Engineer: The target is gas vesicle protein K from Halobacteria: MELTVDDENDIQSGLTSLVVTVVELLVEALEREAVRRMESGDLSNEEIERLGQQLHRLELELERLKTEQQIEDDVDSFRGQLDDIIDDALRNIVDEEGVG

The starting binder is a nanobody: QVQLVESGGGLVQPGGSLRLSCAASGFTISRFAMSWVRQAPGEGFEWVSSILRSGGIVDGDSAKGRFTTSRDDAKNTLYLQMSNLQPEDTGVYYCATGFVLGRPSEDYSWGQGTQVTVSS

Structure prediction before any mutation:
Amino acid sequence: MELTVDDENDIQSGLTSLVVTVVELLVEALEREAVRRMESGDLSNEEIERLGQQLHRLELELERLKTEQQIEDDVDSFRGQLDDIIDDALRNIVDEEGVG
Amino acid sequence: QVQLVESGGGLVQPGGSLRLSCAASGFTISRFAMSWVRQAPGEGFEWVSSILRSGGIVDGDSAKGRFTTSRDDAKNTLYLQMSNLQPEDTGVYYCATGFVLGRPSEDYSWGQGTQVTVSS
């Protein structure tokens, strides 16, 4: 039994989409950490500007990759599924802890 | 091509309000952190506020309590609602891609700017 070209491309597309999704989540976490350190004064203006530039370059490369691999919809779908899972988990935790 | 077009600037009296818009084309703005920066005559750039990819908003000192940044993903447009404007707010306002905390660099896409003048 041999995999078709479509099956092989689907596997590659799925793996690439997963990696890109994880990197996008990492970028968002790094943005939040940068803000935290800026507000606490832990970083100098030069360090903040450099970090901002690096994060922006990463955002640009992620968008380029999604376009080149035609995976934007897959990545959006993975993000939506993760958001739904997180929302459901949070609701369950709130309901179980529903003590005033 | 990536383009950012600012609009909504103008002449306003002290205490007045303006709403700036930044229409983006060639990319989806929700996929990037976006920033508002301004430049007063004869001065360097000042960071006003940013909206993160997550939608979280970070305001600079000049914006806190007076300006509200928002994003309309359906219109691919970034907004800056400014209230209680003072002469010190006079300048050219730019939107830019990226988490720009200070001076925009060549790596950012940014628009032509829109002039805000606060004068009696």
């Amino acid at each position: 039994m041999e995999l078709t070209v479509d099956d092989e491309n689907d596997i590659q597309s799925g793996l690439t989409s997963l990696v890109v999704t994880v990197v996008e989540l990492l970028v968002e976490a790094l943005e939040r950490e940068a803000v935290r350190r800026m507000e606490s004064g832990d970083l100098s203006n030069e360090e903040i500007e450099r970090l901002g530039q690096q994060l922006h370059r990463l955002e640009l490369e992620l968008e380029r990759l999604k376009t080149e691999q035609q995976i934007e919809d897959d990545v959006d779908s993975f993000r939506g599924q993760l958001d739904d899972i997180i929302d459901d988990a949070l609701r369950n935790i709130v309901d179980e802890e529903g003590v005033g | 091509q990536v383009q950012l077009v600012e609009s909504g600037g103008g002449l306003v009296q002290p205490g007045g309000s303006l709403r700036l818009s930044c229409a983006a084309s060639g990319f989806t703005i929700s996929r990037f952190a976006m920033s508002w920066v301004r430049q007063a005559p004869g001065e360097g750039f000042e960071w006003v506020s940013s909206i993160l990819r997550s939608g979280g908003i970070v305001d600079g000192d000049s914006a806190k309590g007076r300006f509200t940044t928002s994003r309309d993903d359906a219109k691919n447009t970034l907004y800056l609602q400014m209230s209680n404007l003072q002469p010190e707010d006079t300048g050219v306002y730019y939107c830019a891609t990226g988490f720009v905390l200070g001076r925009p660099s060549e790596d950012y896409s940014w628009g032509q700017g829109t002039q805000v003048t606060v004068s009696s």

With each chain numbered sequentially, how does it sit?

Analyst: Against a helical, largely acidic surface. Its CDR1 loop meets target Glu59 and Glu63, CDR2 reaches Glu24 through Val35, and CDR3 spans Val35 to Arg57. All structures and outcomes here are computed predictions, not measurements.

Engineer: Take Ala33Gly, Leu101Tyr and Tyr108Lys. Ala33's backbone bonds to target Glu59, Leu101 touches Met38 and Ile48, and Tyr108 touches Gln53 and His56. Stronger grip or weaker?

Analyst: Weaker, in the prediction. Tyr101 hydrogen-bonds to target Asn45 but leaves Met38, Lys108 keeps only His56, and binder Gly102 loses its bond to Glu49. Those losses may outweigh the gain.

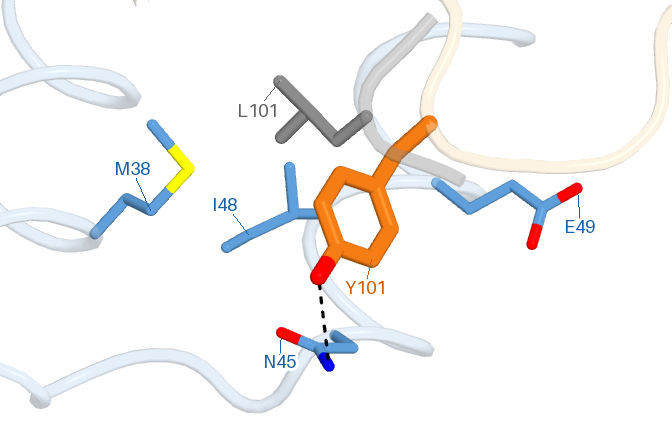
Leu101Tyr beside target Met38, Asn45, Ile48 and Glu49, with the old side chain gray, the new orange and target residues blue. Only one of the repeated predictions is pictured each time, with dashes for its possible hydrogen bonds; the text counts only contacts that most of the models share.

Engineer: Does binding go down with Ala33Gly and Leu101Ile, replacing two of those same residues?

Analyst: Yes, predicted binding falls. Gly33 hardly reaches target Glu59, and Ile101 trades Met38 for Glu49. Either could be responsible.

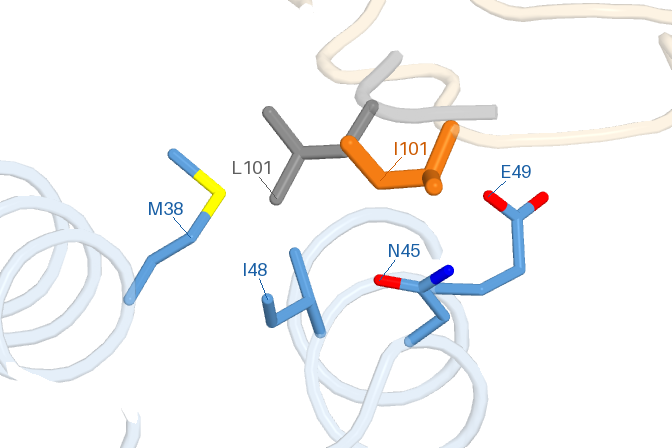
Leu101Ile with target Met38, Asn45, Ile48 and Glu49.

Engineer: Phe32 rests on target His56, Glu59, Leu60 and Glu63. Gly102 bonds to Glu49, and Asp107 to His56 and Arg57. True or false: Phe32Trp, Gly102Ala and Asp107Asn cost binding.

Analyst: True, with a large predicted loss. No reliable pose emerges, so crowding by tryptophan or loss of aspartate's salt bridge are only guesses.

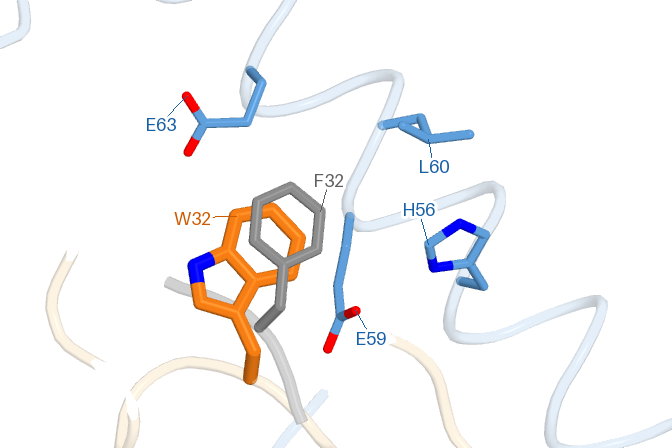
Phe32Trp with target His56, Glu59, Leu60 and Glu63.

Engineer: Arg53 forms salt bridges with target Glu24 and Glu28 and touches Glu31 and Glu59. Is Arg53His a good idea?

Analyst: A bad one; modelled affinity drops. His53 touches only Glu28, probably being too short and too weakly charged to span these glutamates.

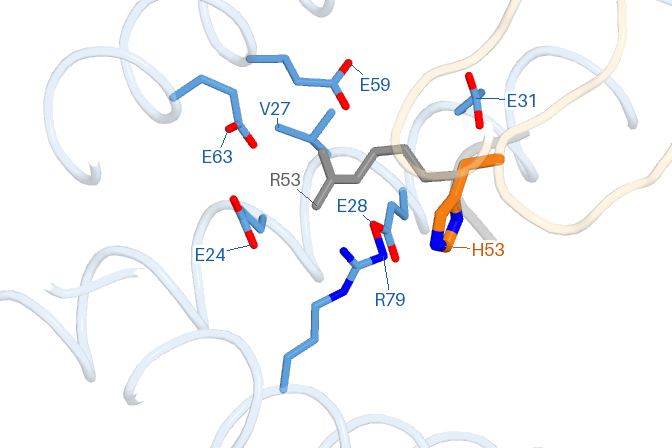
Arg53His with target Glu24, Glu28, Glu31 and Glu59.

Engineer: Which way do Arg31Glu, Phe99Leu and Asp107Tyr move binding? Arg31 pairs with target Glu63 and Asp76, Phe99 touches Val35, and Asp107 pairs with Arg57.

Analyst: Downward, by prediction, and the pose is uncertain. Reversing a charge beside acidic residues could cause repulsion, but no swap is isolated.

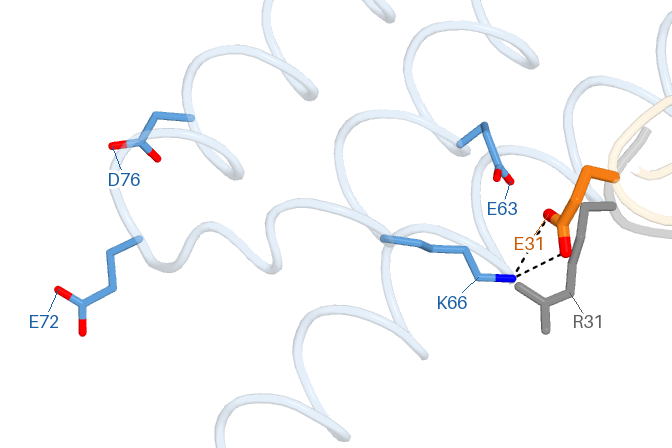
Arg31Glu with target Glu63, Lys66, Glu72 and Asp76.

Engineer: Is binding lost with Gly102His and Ser105Thr? Gly102's backbone bonds to target Glu49, while Ser105 grazes Gln53.

Analyst: No, it is predicted to hold about level. His102 also bonds to Glu49, perhaps an even exchange, and Thr105 makes no lasting contact. The starting binder remains the best design so far.

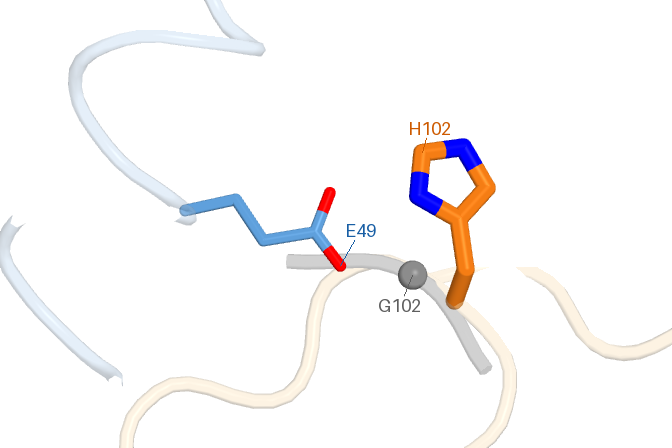
Gly102His with target Glu49, the old binder overlaid on the new pose.

Engineer: Leu52 lies against target Glu31 and Val35. Does Leu52Ile weaken or strengthen the grip?

Analyst: It strengthens the predicted grip and is carried forward. Ile52 keeps both contacts and adds target Arg32, while binder Phe99 gains Gly52. Branching nearer the backbone may fit this helix better.

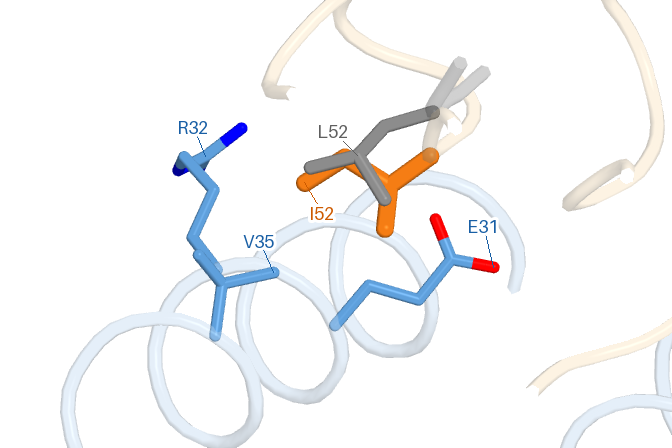
Leu52Ile with target Glu31, Arg32 and Val35.

Engineer: Does binding fall with Phe32His, Arg53Lys and Tyr108His? Phe32 covers the target's Leu60 patch, Arg53 spans its glutamates, and Tyr108 touches His56.

Analyst: Yes, the computed fall is steep. His108 stays on His56, but His32 has no stable contact. Lys53 pairs with Glu59 instead of Glu24 and Glu28, suggesting that charge alone cannot replace arginine.

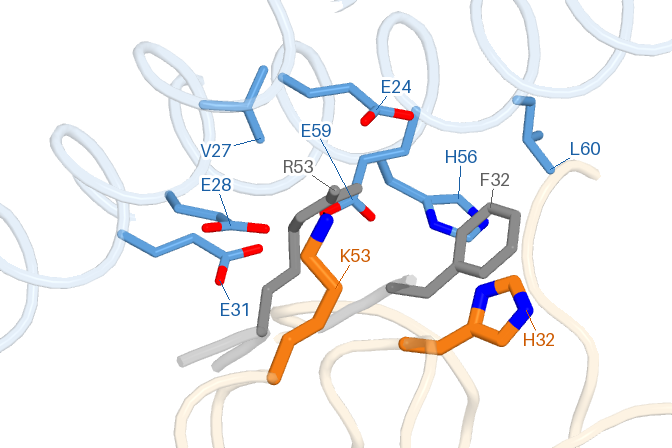
Arg53Lys and Phe32His with target Glu24, Glu28, Glu31, His56, Glu59 and Leu60.

Engineer: Arg31 pairs with target Glu63 and Asp76, Ser54 grazes Arg32, and Val100 touches Ile48. True or false: Arg31Lys, Ser54Asp and Val100Phe cost binding.

Analyst: False; predicted binding improves, and all three are kept. Asp54 forms a salt bridge with target Arg32, a plausible source of the gain, though not isolated. Lys31 loses its salt bridges here, and Phe100 has no settled contact.

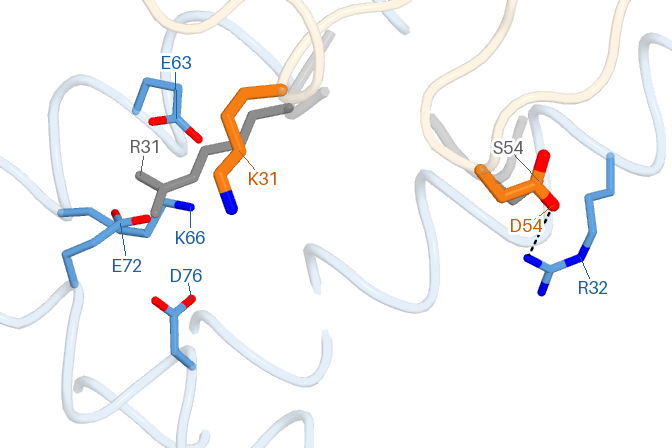
Arg31Lys and Ser54Asp with target Arg32, Glu63, Lys66 and Asp76.

Engineer: Arg53Trp, Leu101Val and Tyr108Gln: good idea or bad? Arg53 holds the target's glutamates, Leu101 now touches Asn45 and Ile48, and Tyr108 touches Gln53 and His56.

Analyst: Bad, as modelled; binding drops. Val101 and Gln108 make little contact, though binder Phe100 gains Met38. Trp53 reaches only Glu28 and cannot form salt bridges, which likely contributes.

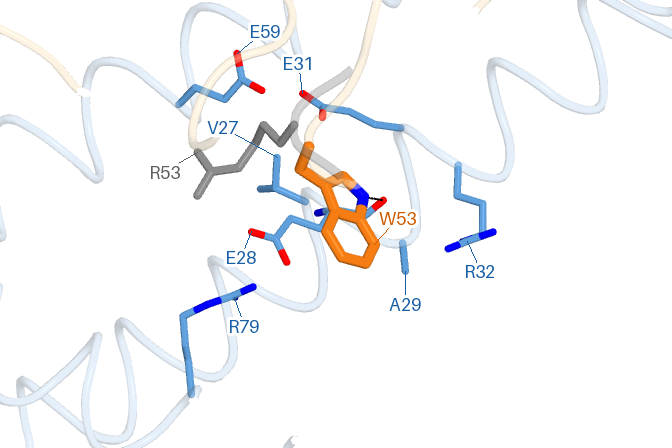
Arg53Trp with target Glu28, Glu31, Arg32 and Glu59.

Engineer: Where does binding move with Leu101Val and Tyr108His, from those same contacts?

Analyst: Upward, in the prediction, making this the best design so far. Val101 only brushes target Glu49 and His108 keeps His56, while binder Phe100 gains Met38 and Asn45. A smaller neighbor may let that ring settle. Both swaps appeared in losing variants, so a group's result cannot be pinned on each member.

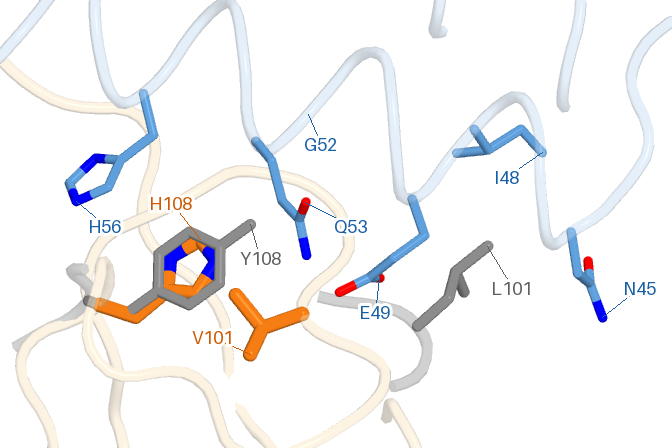
Tyr108His and Leu101Val with target Asn45, Ile48, Glu49, Gln53 and His56.

Engineer: Phe100 now covers target Met38, Asn45, Ile48 and Glu49. Is binding lost with Phe100Ile?

Analyst: Yes, predicted binding declines. Ile100 merely skims Glu49, and binder Phe99 loses Ala34 and Gly52. Val101 picks up Ile48, but apparently cannot replace a broad ring.

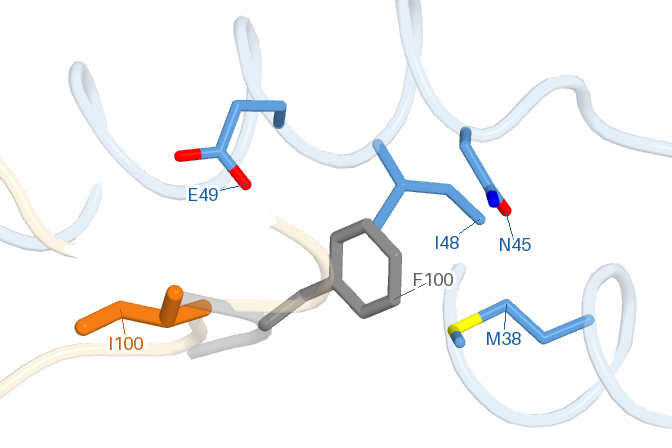
Phe100Ile with target Met38, Asn45, Ile48 and Glu49.

Engineer: Phe32 still sits on target His56, Glu59, Leu60 and Glu63. Does Phe32Gly tighten or loosen the grip?

Analyst: It greatly loosens the modelled grip. Gly32 scarcely meets Glu59, and binder Ala33 loses its bond there. The ring probably both fills the patch and positions the loop.

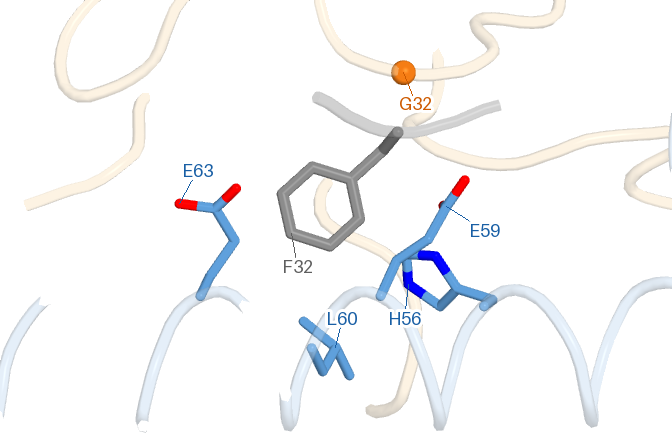
Phe32Gly with target His56, Glu59, Leu60 and Glu63.

Engineer: Does binding go down with Phe32Leu, Ile52Leu and Arg103Pro? Phe32 has that patch, Ile52 touches target Glu31, Arg32 and Val35, and Arg103 grazes Glu49.

Analyst: Yes, it is expected to. Leu32 keeps only Glu59 and Leu60, Leu52 gives up Arg32, and Pro103 still grazes Glu49. Reduced packing in CDR1 and CDR2 could explain it.

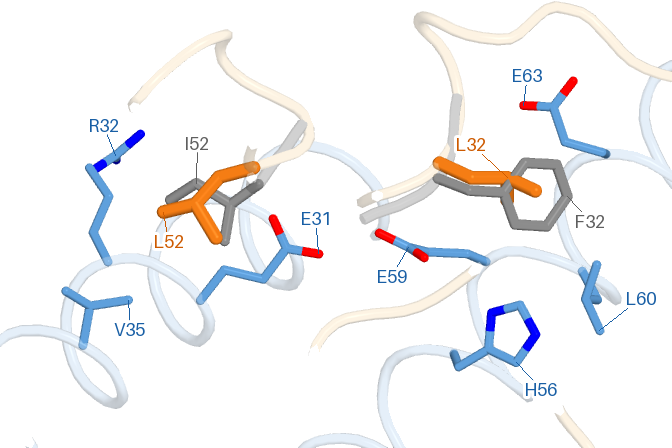
Phe32Leu and Ile52Leu with target Glu31, Arg32, Val35, His56, Glu59, Leu60 and Glu63.

Engineer: True or false: Arg53Ser, replacing the partner of target Glu24 and Glu28, costs binding.

Analyst: True, and the predicted cost is large. Ser53 hydrogen-bonds to Glu31, but presumably lacks the reach and charge for the other glutamates.

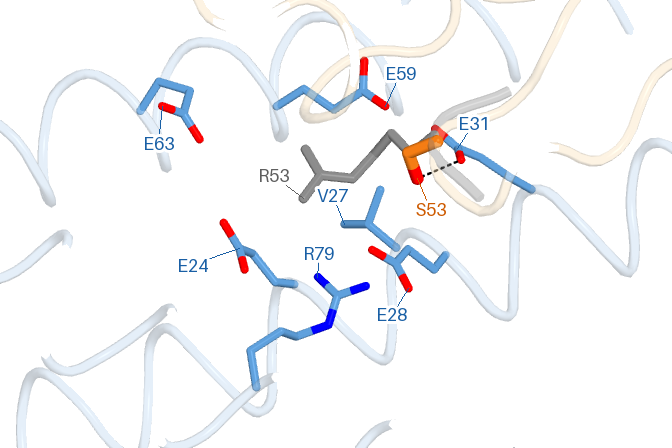
Arg53Ser with target Glu24, Glu28, Glu31 and Glu59.

Engineer: Are Arg53Tyr and Phe100Gln a good idea, with Arg53 on the target's glutamates and Phe100 on its Met38 patch?

Analyst: No, computed affinity falls sharply. Tyr53 touches Glu28 and Arg32 without salt bridges, and Gln100 keeps only Met38 and Ile48. Both changes may contribute.

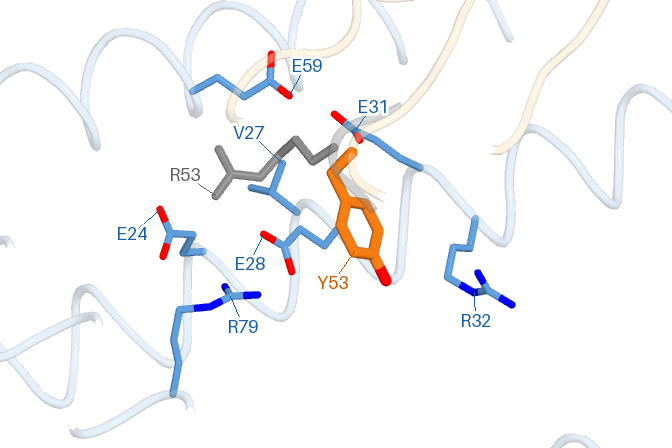
Arg53Tyr with target Glu24, Glu28, Glu31, Arg32 and Glu59.

Engineer: Which direction does Phe32Pro take binding, replacing the ring on target His56 and Leu60?

Analyst: Far downward, by prediction. Pro32 holds no contact, binder Lys31 leaves Glu63, and Ala33 loses its Glu59 bond. Proline may distort the loop as well as vacate the patch.

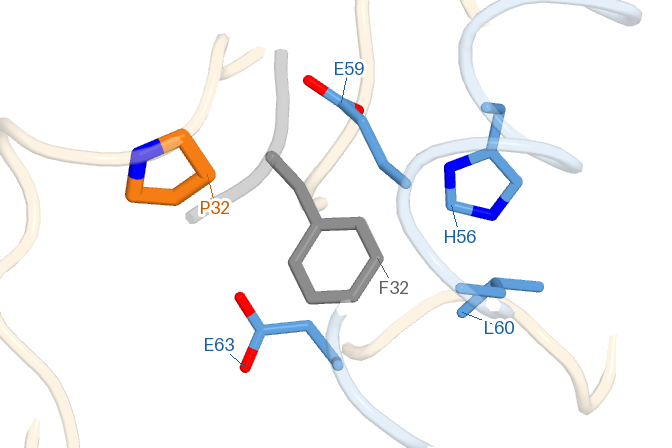
Phe32Pro with target His56, Glu59, Leu60 and Glu63.

Engineer: Is binding lost with Phe100Tyr and Ser105Asp? Phe100 covers the target's Met38 patch, and Ser105 has no regular partner.

Analyst: No, predicted binding is essentially preserved, though neither swap is kept. Tyr100 retains Met38, Ile48 and Glu49, suggesting either ring serves, and Asp105 stays unengaged.

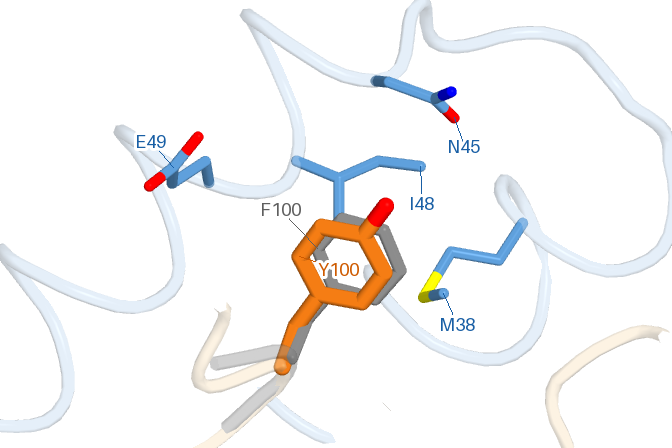
Phe100Tyr with target Met38, Asn45, Ile48 and Glu49.

Engineer: Which design is best overall?

Analyst: The one carrying Arg31Lys, Leu52Ile, Ser54Asp, Val100Phe, Leu101Val and Tyr108His. It is predicted to bind far better than the start, with a confidently modelled interface: QVQLVESGGGLVQPGGSLRLSCAASGFTISKFAMSWVRQAPGEGFEWVSSIIRDGGIVDGDSAKGRFTTSRDDAKNTLYLQMSNLQPEDTGVYYCATGFFVGRPSEDHSWGQGTQVTVSS

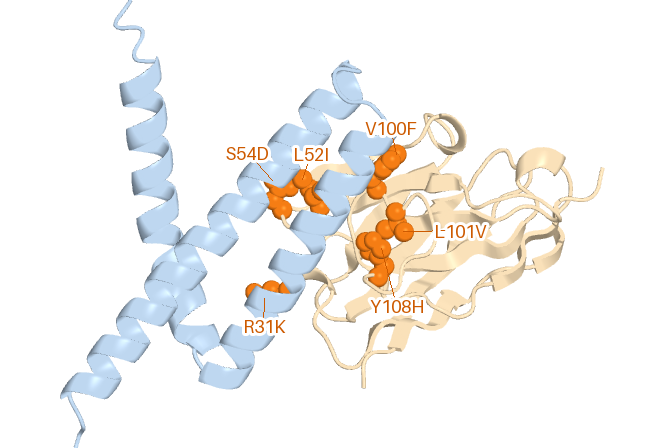
The final complex, with the target pale blue, the binder pale orange and side chains that differ from the start as orange spheres.

Engineer: What does this target want from a binder?

Analyst: The predictions most clearly favor binder Phe32 on target His56, Glu59, Leu60 and Glu63, and binder Arg53 bridging Glu24 and Glu28. Every variant replacing either fares worse.

They also favor Ile52 against target Val35 and Arg32, and an aromatic ring at binder position 100 over Met38 and Ile48. With less certainty, since these arrive in groups, they favor an acid at 54 facing target Arg32, a small residue at 101 and histidine at 108. The final model also pairs binder Lys31 with target Asp76 and binder Asp107 with target Arg57, while binder position 105 seems tolerant.

They argue against removing the ring at 32, giving up arginine's reach and charge at 53, or shrinking the ring at 100.